Client: The target is a toluene monooxygenase from Actinomycetota, possibly just one domain of it, with this sequence: MALMPVQGQVLGDFVINLVPIDSEDSMDVVAEKIAYHSVNRRVAKQDKPLRVRHHGHVLPRDATAESAGVGALDYLEAFYSDGAP

The binder is a nanobody, and its starting sequence is: QVQLVESGGGLVQAGGSLRLSCAASGSISSFDVNGWYRQAPGKQRELVAAITSGGSQYYADSVKGRFTISRGNAKNTVYLQMNSLSVEDTAVYYCAAKKVGEYGGSLFGEENQYWGQGTQVTVSS

The predicted pose of the binder on its target:
Amino acid sequence: MALMPVQGQVLGDFVINLVPIDSEDSMDVVAEKIAYHSVNRRVAKQDKPLRVRHHGHVLPRDATAESAGVGALDYLEAFYSDGAP
Amino acid sequence: QVQLVESGGGLVQAGGSLRLSCAASGSISSFDVNGWYRQAPGKQRELVAAITSGGSQYYADSVKGRFTISRGNAKNTVYLQMNSLSVEDTAVYYCAAKKVGEYGGSLFGEENQYWGQGTQVTVSS
Repeated sequence: MALMPVQGQVLGDFVINLVPIDSEDSMDVVAEKIAYHSVNRRVAKQDKPLRVRHHGHVLPRDATAESAGVGALDYLEAFYSDGAP
Repeated sequence: QVQLVESGGGLVQAGGSLRLSCAASGSISSFDVNGWYRQAPGKQRELVAAITSGGSQYYADSVKGRFTISRGNAKNTVYLQMNSLSVEDTAVYYCAAKKVGEYGGSLFGEENQYWGQGTQVTVSS
């Protein structure tokens, strides 16, 4: 229910974006928001799920930003997964 | 249009402290993120510290524990307290205010972001 900015970067991109996310967004939604300015520009789109890494850990796709403990201005990396959970 | 004016820069000896101020001509509460950036000669501009409208704070690793960002909403001012300064902190310091649009944007982009003209901080050995 609350919008918060995070620092988001797609693996393979050199640009870090300030990305507005909702605390109730799932990690799938968060990954899409991080990808908005990067995929199909500096990083090629792939036919795989994007996953989110926070503090070195890959977060479950259905976790919300709030349930995963993502805070404002935290750094999140989105990356295409080869099937790891 | 919002204007941001930095003050508090100057010459300081290593180990010393400075407090930078960033006064806004418009309400700082209307921005999602307020931040301090710096640029040393021959280097790229870097984000030093940021504070959200909700009060969450970010610090670059190079300044964590030494610098503190804060907001005085009643005075419409953002502050950067800089302690334990070293020569490596010498730079022009810029304050910035950013609205994070529906889809966001690059950390250093000009879109939805206002910049001050900068204040010089020089740390002597």

How does it sit on the target?

Consultant: The prediction finds no reliable placement for it. Every structure and binding outcome we discuss is computed, not measured. Residues are numbered sequentially along each chain, not by an antibody scheme.

Client: Take Leu107→Met, in the binder's CDR3 loop. What does it do?

Consultant: It ranks about the same, so the starting design remains the current lead. Neither version docks convincingly, which leaves no contacts to compare.

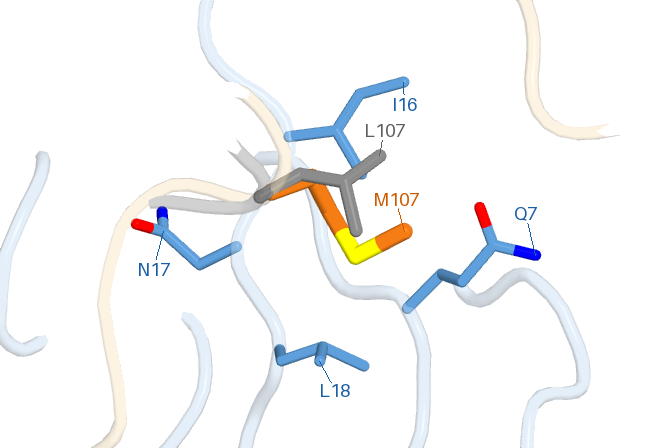
Leu107→Met, with the old side chain gray, the new one orange, and target Gln7, Ile16, Asn17 and Leu18 blue. Dashes in these pictures mark polar contacts in a single prediction; some don't hold up in repeat predictions, and the text doesn't count them.

Client: What about Gly101→Ile, in the same loop?

Consultant: That variant ranks worse, and its placement is still uncertain. A branched side chain may restrict a bend that glycine allows, but no contacts confirm this.

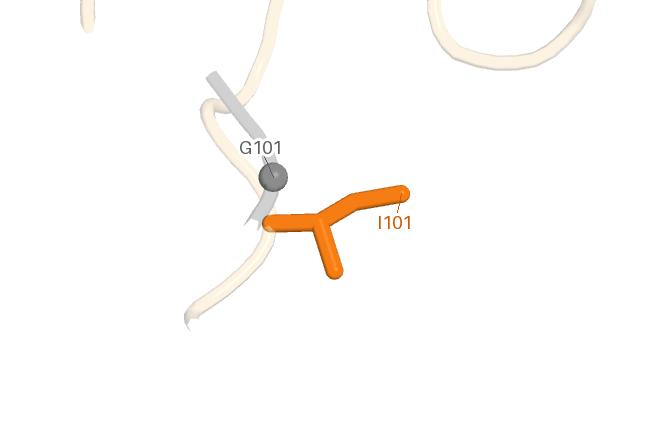
Gly101→Ile in overlay, with no target residue near enough to draw.

Client: And Val100→Ala, also in CDR3?

Consultant: It is expected to reduce affinity. The binder again has no settled position, so lost hydrophobic surface is only a possible reason.

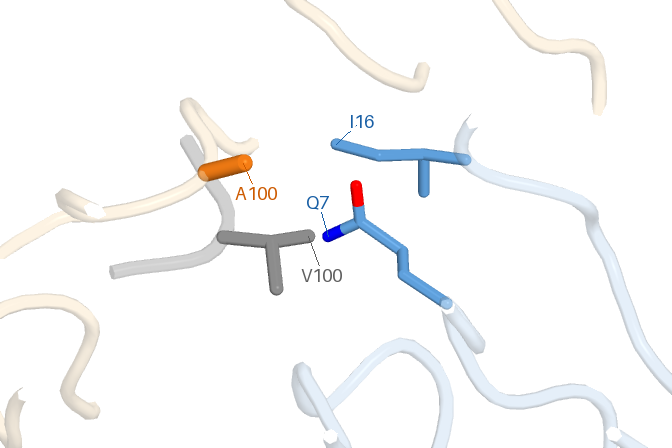
Val100→Ala in overlay, with target Gln7 and Ile16.

Client: Moving to CDR2, how does Thr52→Met fare?

Consultant: It ranks better and becomes the current lead. The binder now has a defined placement, with Met52 against Ala72 and Leu73 in a target loop. The long, flexible, nonpolar side chain plausibly anchors it on that hydrophobic patch.

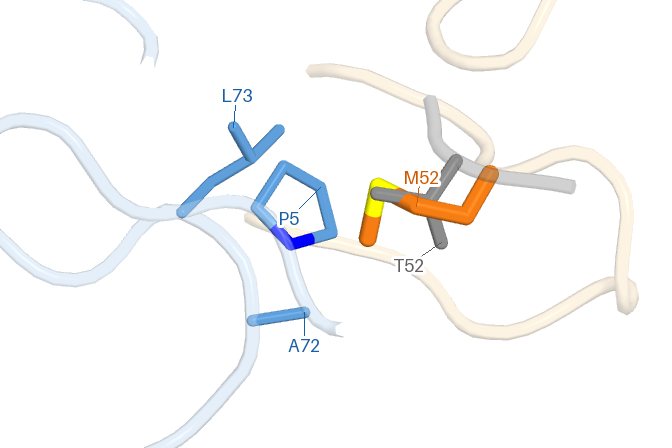
Thr52→Met beside target Pro5, Ala72 and Leu73.

Client: In this lead, binder Val100 rests on Leu18 and Pro20 of a target strand. What happens with Val100→Leu?

Consultant: The substitution is predicted to impair binding severely, and the defined placement is lost. The longer side chain may not fit the interface as this lead arranges it.

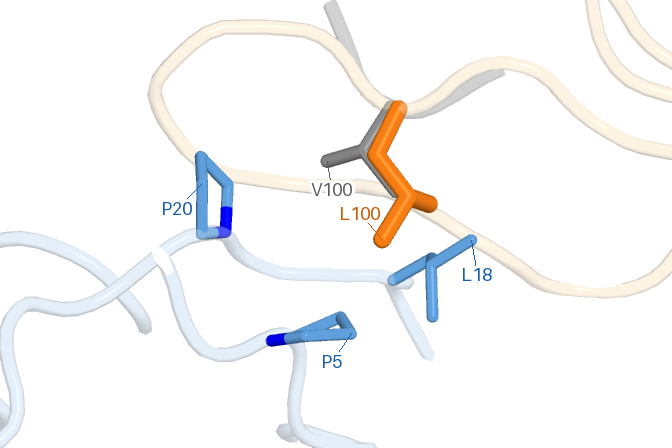
Val100→Leu overlaid on the lead's pose, with target Pro5, Leu18 and Pro20.

Client: Ser106, in CDR3, has a backbone hydrogen bond to target Asn17. What about Ser106→Asn?

Consultant: That is expected to enhance affinity, and it is carried forward. Asn106 keeps the bond and also lies against target Val15, while binder Met52 gains contact with target Pro5. The somewhat larger side chain probably helps seat the loop.

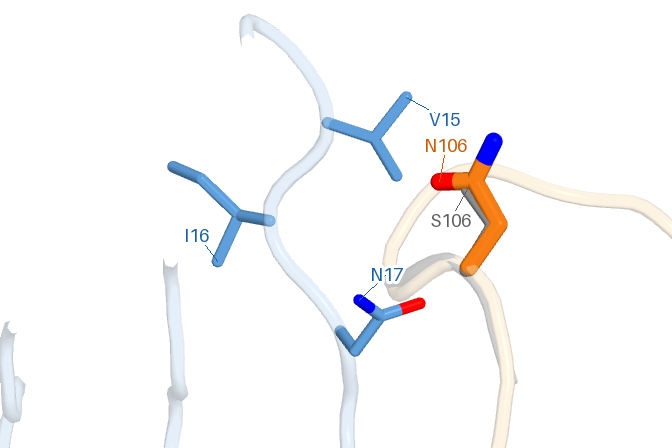
Ser106→Asn beside target Val15, Ile16 and Asn17.

Client: Next is Met52→Gly + Val100→Thr. Met52 covers target Pro5, Ala72 and Leu73, and Val100 meets target Leu18 and Pro20.

Consultant: The pair ranks far worse, with no dependable docking. Glycine removes a nonpolar side chain, and threonine brings a hydroxyl to a hydrophobic surface. Either could be responsible.

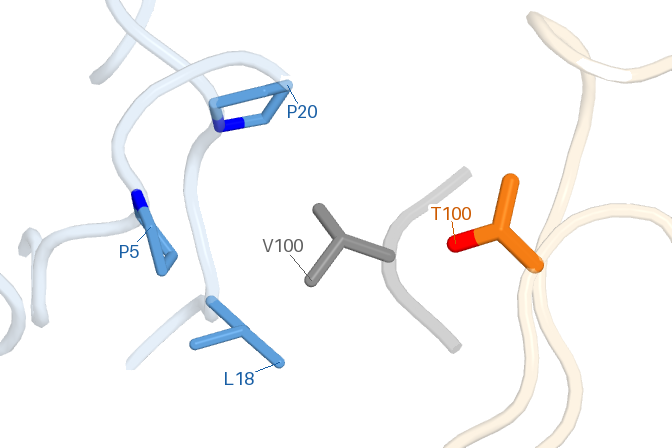
Val100→Thr overlaid on the lead's pose, with target Pro5, Leu18 and Pro20.

Client: Consider Gly105→Pro + Asn106→Arg + Leu107→Pro. Gly105 and Leu107 hydrogen-bond, backbone to backbone, with target Leu18 and Ile16 respectively. Leu107 also leans on target Gln7, Ile16 and Leu18, and Asn106 has its Val15 and Asn17 contacts.

Consultant: A large loss of affinity is predicted, and the binder cannot be placed reliably. This stretch appears to pair with the target like an added strand. Proline lacks a backbone NH and constrains the chain, so it likely disrupts that pairing, though arginine may contribute.

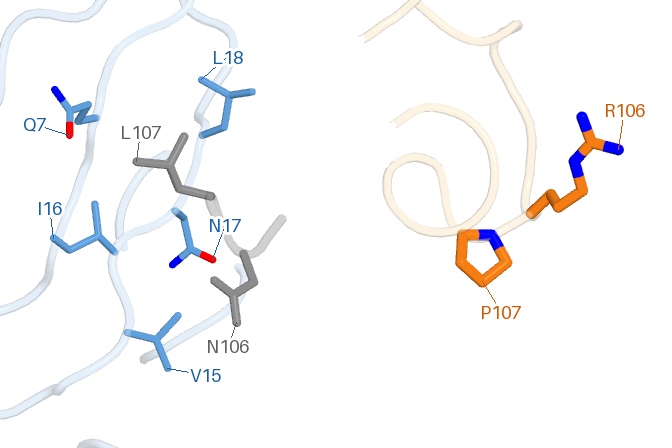
Leu107→Pro + Asn106→Arg overlaid on the lead's pose, with target Gln7 and Val15 through Leu18.

Client: How about Glu102→Asn + Gly105→Val + Phe108→Ile, all in CDR3? Glu102 grazes target Pro20, Gly105 pairs with Leu18, and Phe108 sits on target Ile16.

Consultant: This variant ranks far worse and has no clear placement. Losing the aromatic ring or changing the loop's shape could matter, but the effects cannot be separated.

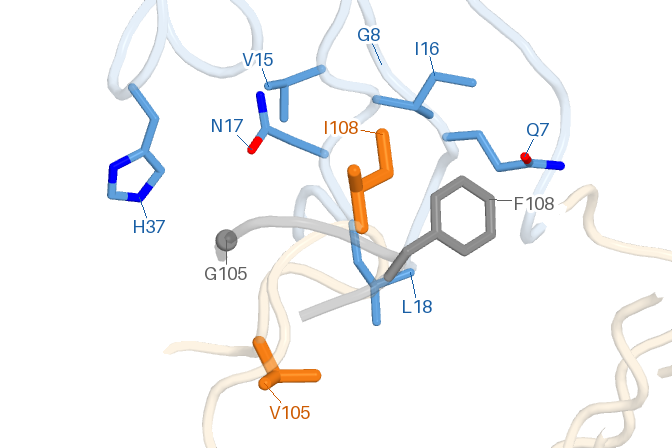
Gly105→Val + Phe108→Ile overlaid on the lead's pose, with target residues including Ile16, Leu18 and His37.

Client: And Val100→Leu + Gly105→Val? Both old residues meet target Leu18, with Val100 also reaching Pro20.

Consultant: Together they are predicted to impair binding greatly, again without a trustworthy pose. Extra bulk around target Leu18 may be hard for this lead to accommodate.

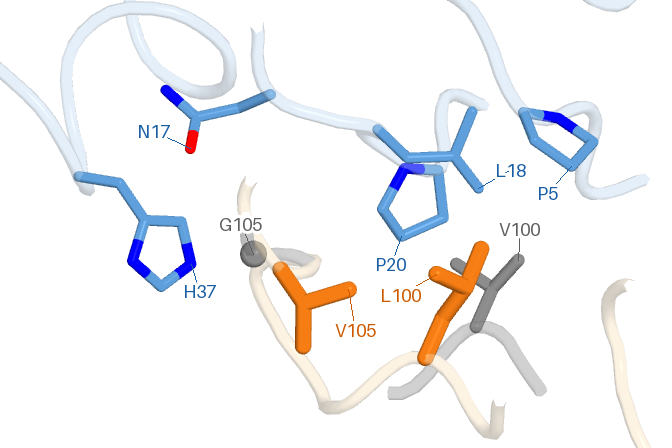
Val100→Leu + Gly105→Val with target Pro5, Asn17, Leu18, Pro20 and His37.

Client: Now Met52→Thr + Val100→Leu + Gly105→Val. That also replaces the methionine lying on target Pro5, Ala72 and Leu73.

Consultant: It ranks better, and all three substitutions enter the current lead. Thr52 contacts target Pro5 and Leu73, Leu100 spans Pro5, Leu18 and Pro20, and Val105 keeps the backbone bond with Leu18. Binder Val33 gains packing on Pro5 and Leu18. Meanwhile, binder Leu47 leaves target Gln7 and Leu73, and binder Tyr58 loses its hydrogen bond to Gln7.

Only position 52 separates this from the previous variant, so threonine makes the difference here, although methionine ranks better alongside Val100 and Gly105. Met52 and Leu100 can each reach target Pro5, so perhaps they crowd one another. A substitution's value can depend on its neighbours.

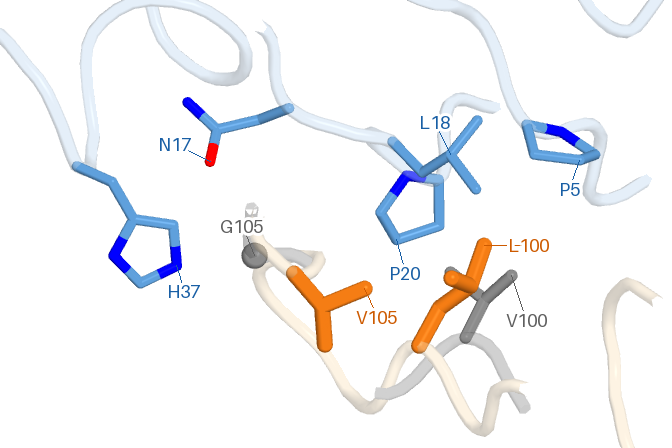
Val100→Leu + Gly105→Val in the Thr52 variant, with target Pro5, Asn17, Leu18, Pro20 and His37.

Client: What of Tyr58→Asn + Leu100→Val + Tyr103→Leu? Tyr58, in CDR2, lies on target Leu73, and Leu100 has the contacts you just described. Tyr103, in CDR3, rests against Tyr36 and His37 of a target helix, with a backbone hydrogen bond to His37.

Consultant: The combination is expected to reduce affinity sharply, and no stable placement emerges. All three side chains shrink, so lost packing is a reasonable explanation, without singling out any one.

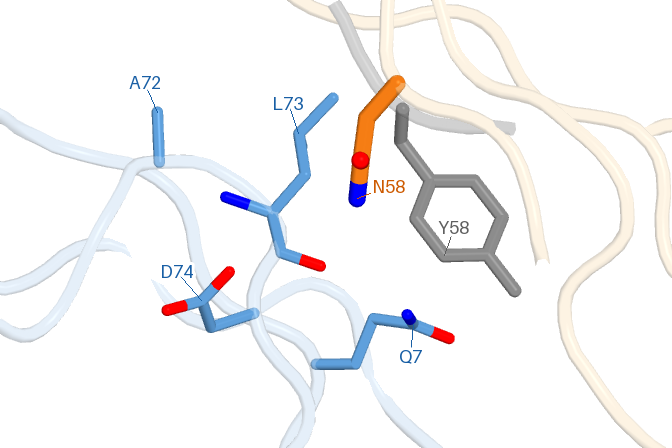
Tyr58→Asn with target Gln7, Ala72, Leu73 and Asp74.

Client: Then Glu102→Ala + Tyr103→Met? Glu102 only brushes target Pro20, while Tyr103 sits on that helix.

Consultant: It ranks worse. Ala102 still brushes Pro20, and Met103 keeps the Tyr36 contact and the backbone bond but stops packing against His37. A flat ring may suit these aromatic target residues better, though the alanine could share the blame.

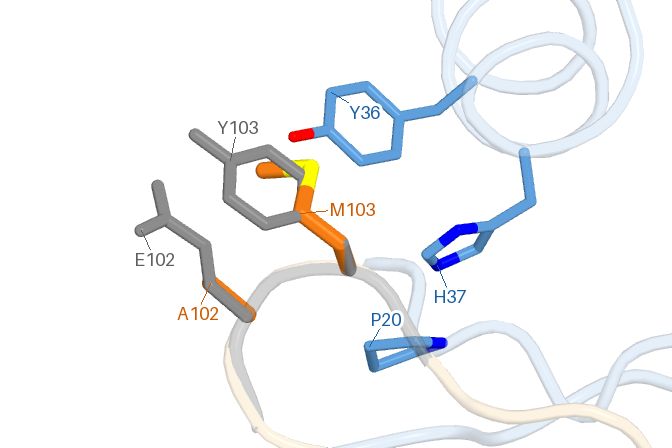
Tyr103→Met + Glu102→Ala with target Pro20, Tyr36 and His37.

Client: How does Gln57→Thr + Gln113→Ser compare? Gln57, in CDR2, skims target Leu73, and Gln113, in CDR3, has no consistent target contact.

Consultant: The pair is predicted to improve binding, and both join the current lead. Thr57 lightly touches target Ala72 and Leu73, while Ser113 still has no regular partner. Such faint contacts do not explain the gain.

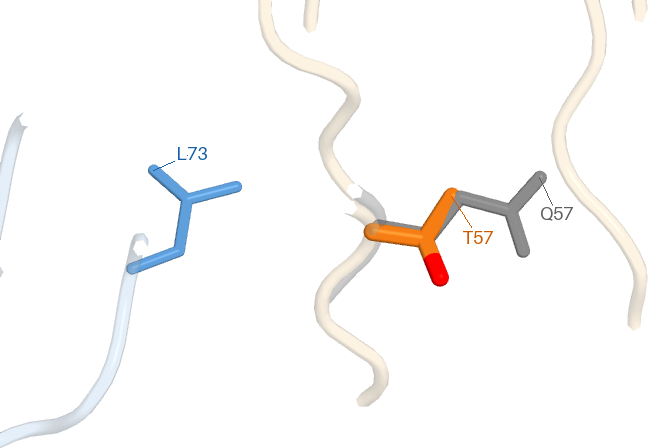
Gln57→Thr beside target Leu73.

Client: Lys98, in CDR3, makes marginal contact with target Leu18. What does Lys98→Asp do?

Consultant: It ranks far worse, and the docking becomes unreliable. So slight a contact cannot account for that. Reversing the charge and shortening the side chain may disturb the base of CDR3.

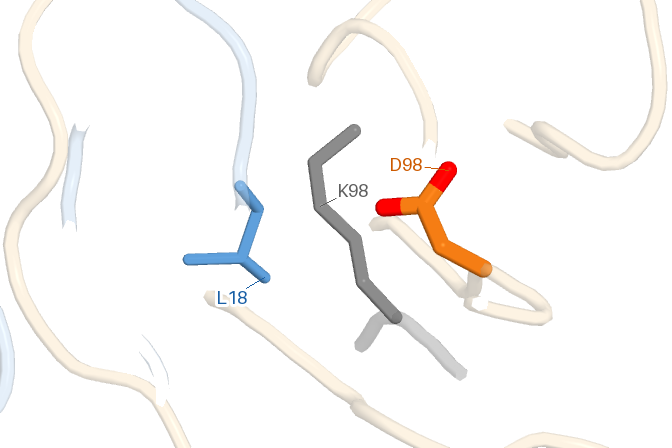
Lys98→Asp beside target Leu18.

Client: And Glu102→Met, where the glutamate just reaches target Pro20?

Consultant: Predicted affinity is essentially unchanged, so the lead keeps Glu102. Methionine makes the same glancing contact, which suggests that a nonpolar side chain has little to gain here.

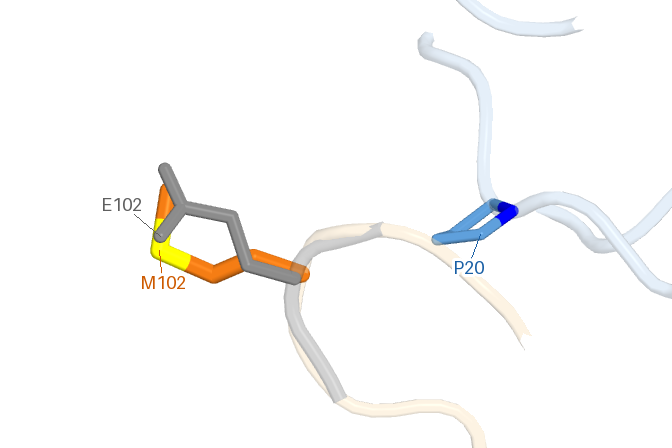
Glu102→Met beside target Pro20.

Client: What about Val33→Leu + Thr52→Met + Tyr103→Met? Val33, in CDR1, contacts target Pro5, Leu18 and Leu73, and Thr52 meets Pro5 and Leu73. In this lead, Tyr103 packs against Tyr36 alone and keeps its backbone bond to His37.

Consultant: This is expected to reduce affinity greatly, although the binder stays docked. Leu33 loses Pro5, Met52 adds Ala72, and Met103 retains the tyrosine's contacts. Binder Tyr58 gains a hydrogen bond to target Gln7, and binder Lys98 settles against Leu18. Crowding near Pro5 would fit the other variants combining Met52 with Leu100, but no substitution is isolated. Added contacts evidently do not guarantee a better rank.

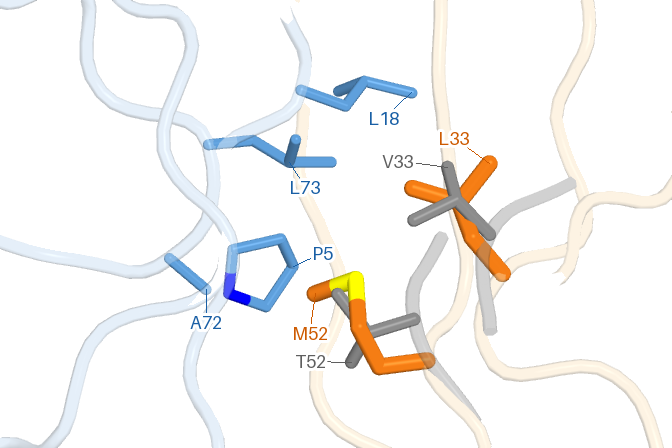
Thr52→Met + Val33→Leu with target Pro5, Leu18, Ala72 and Leu73.

Client: Which design ranks best overall?

Consultant: The one carrying Gln57→Thr + Val100→Leu + Gly105→Val + Ser106→Asn + Gln113→Ser. It ranks far better than the start and has a confidently predicted interface. Its sequence is: QVQLVESGGGLVQAGGSLRLSCAASGSISSFDVNGWYRQAPGKQRELVAAITSGGSTYYADSVKGRFTISRGNAKNTVYLQMNSLSVEDTAVYYCAAKKLGEYGVNLFGEENSYWGQGTQVTVSS

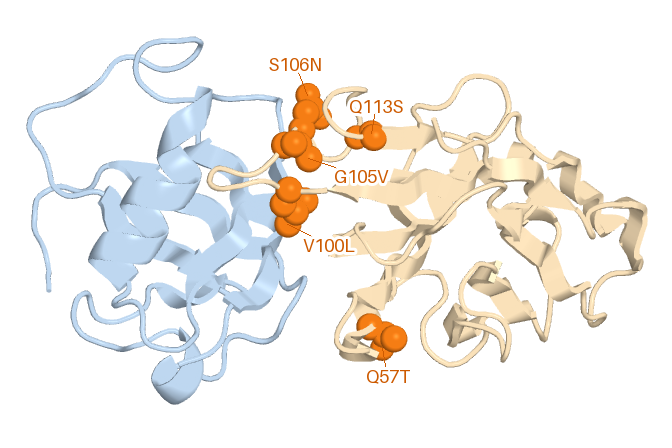
The whole final complex, target pale blue and binder pale orange, with side chains that differ from the start as orange spheres.

Client: So what does this target want from a binder?

Consultant: The predictions favor a CDR3 that pairs with the target's backbone, binder Val105 with Leu18 and binder Leu107 with Ile16. Leu107 also lays its nonpolar side chain on both, and between them binder Asn106 bonds to Asn17 and covers Val15. At the target helix, binder Tyr103 and Gly104 make backbone hydrogen bonds to His37, and an aromatic ring at 103 seems preferable against Tyr36.

They also favor well-matched side chains over the hydrophobic surface of target Pro5, Leu18, Pro20 and Leu73. On the binder, that means leucine at 100 with compact Val33 and Thr52, and aromatic Tyr58 against target Gln7 and Leu73. Position 102 looks more tolerant.

They argue against aspartate at binder position 98 and against Met52 together with Leu100. On the less specific evidence of combined substitutions, they also disfavor prolines in the pairing stretch and shrinking several packing residues at once.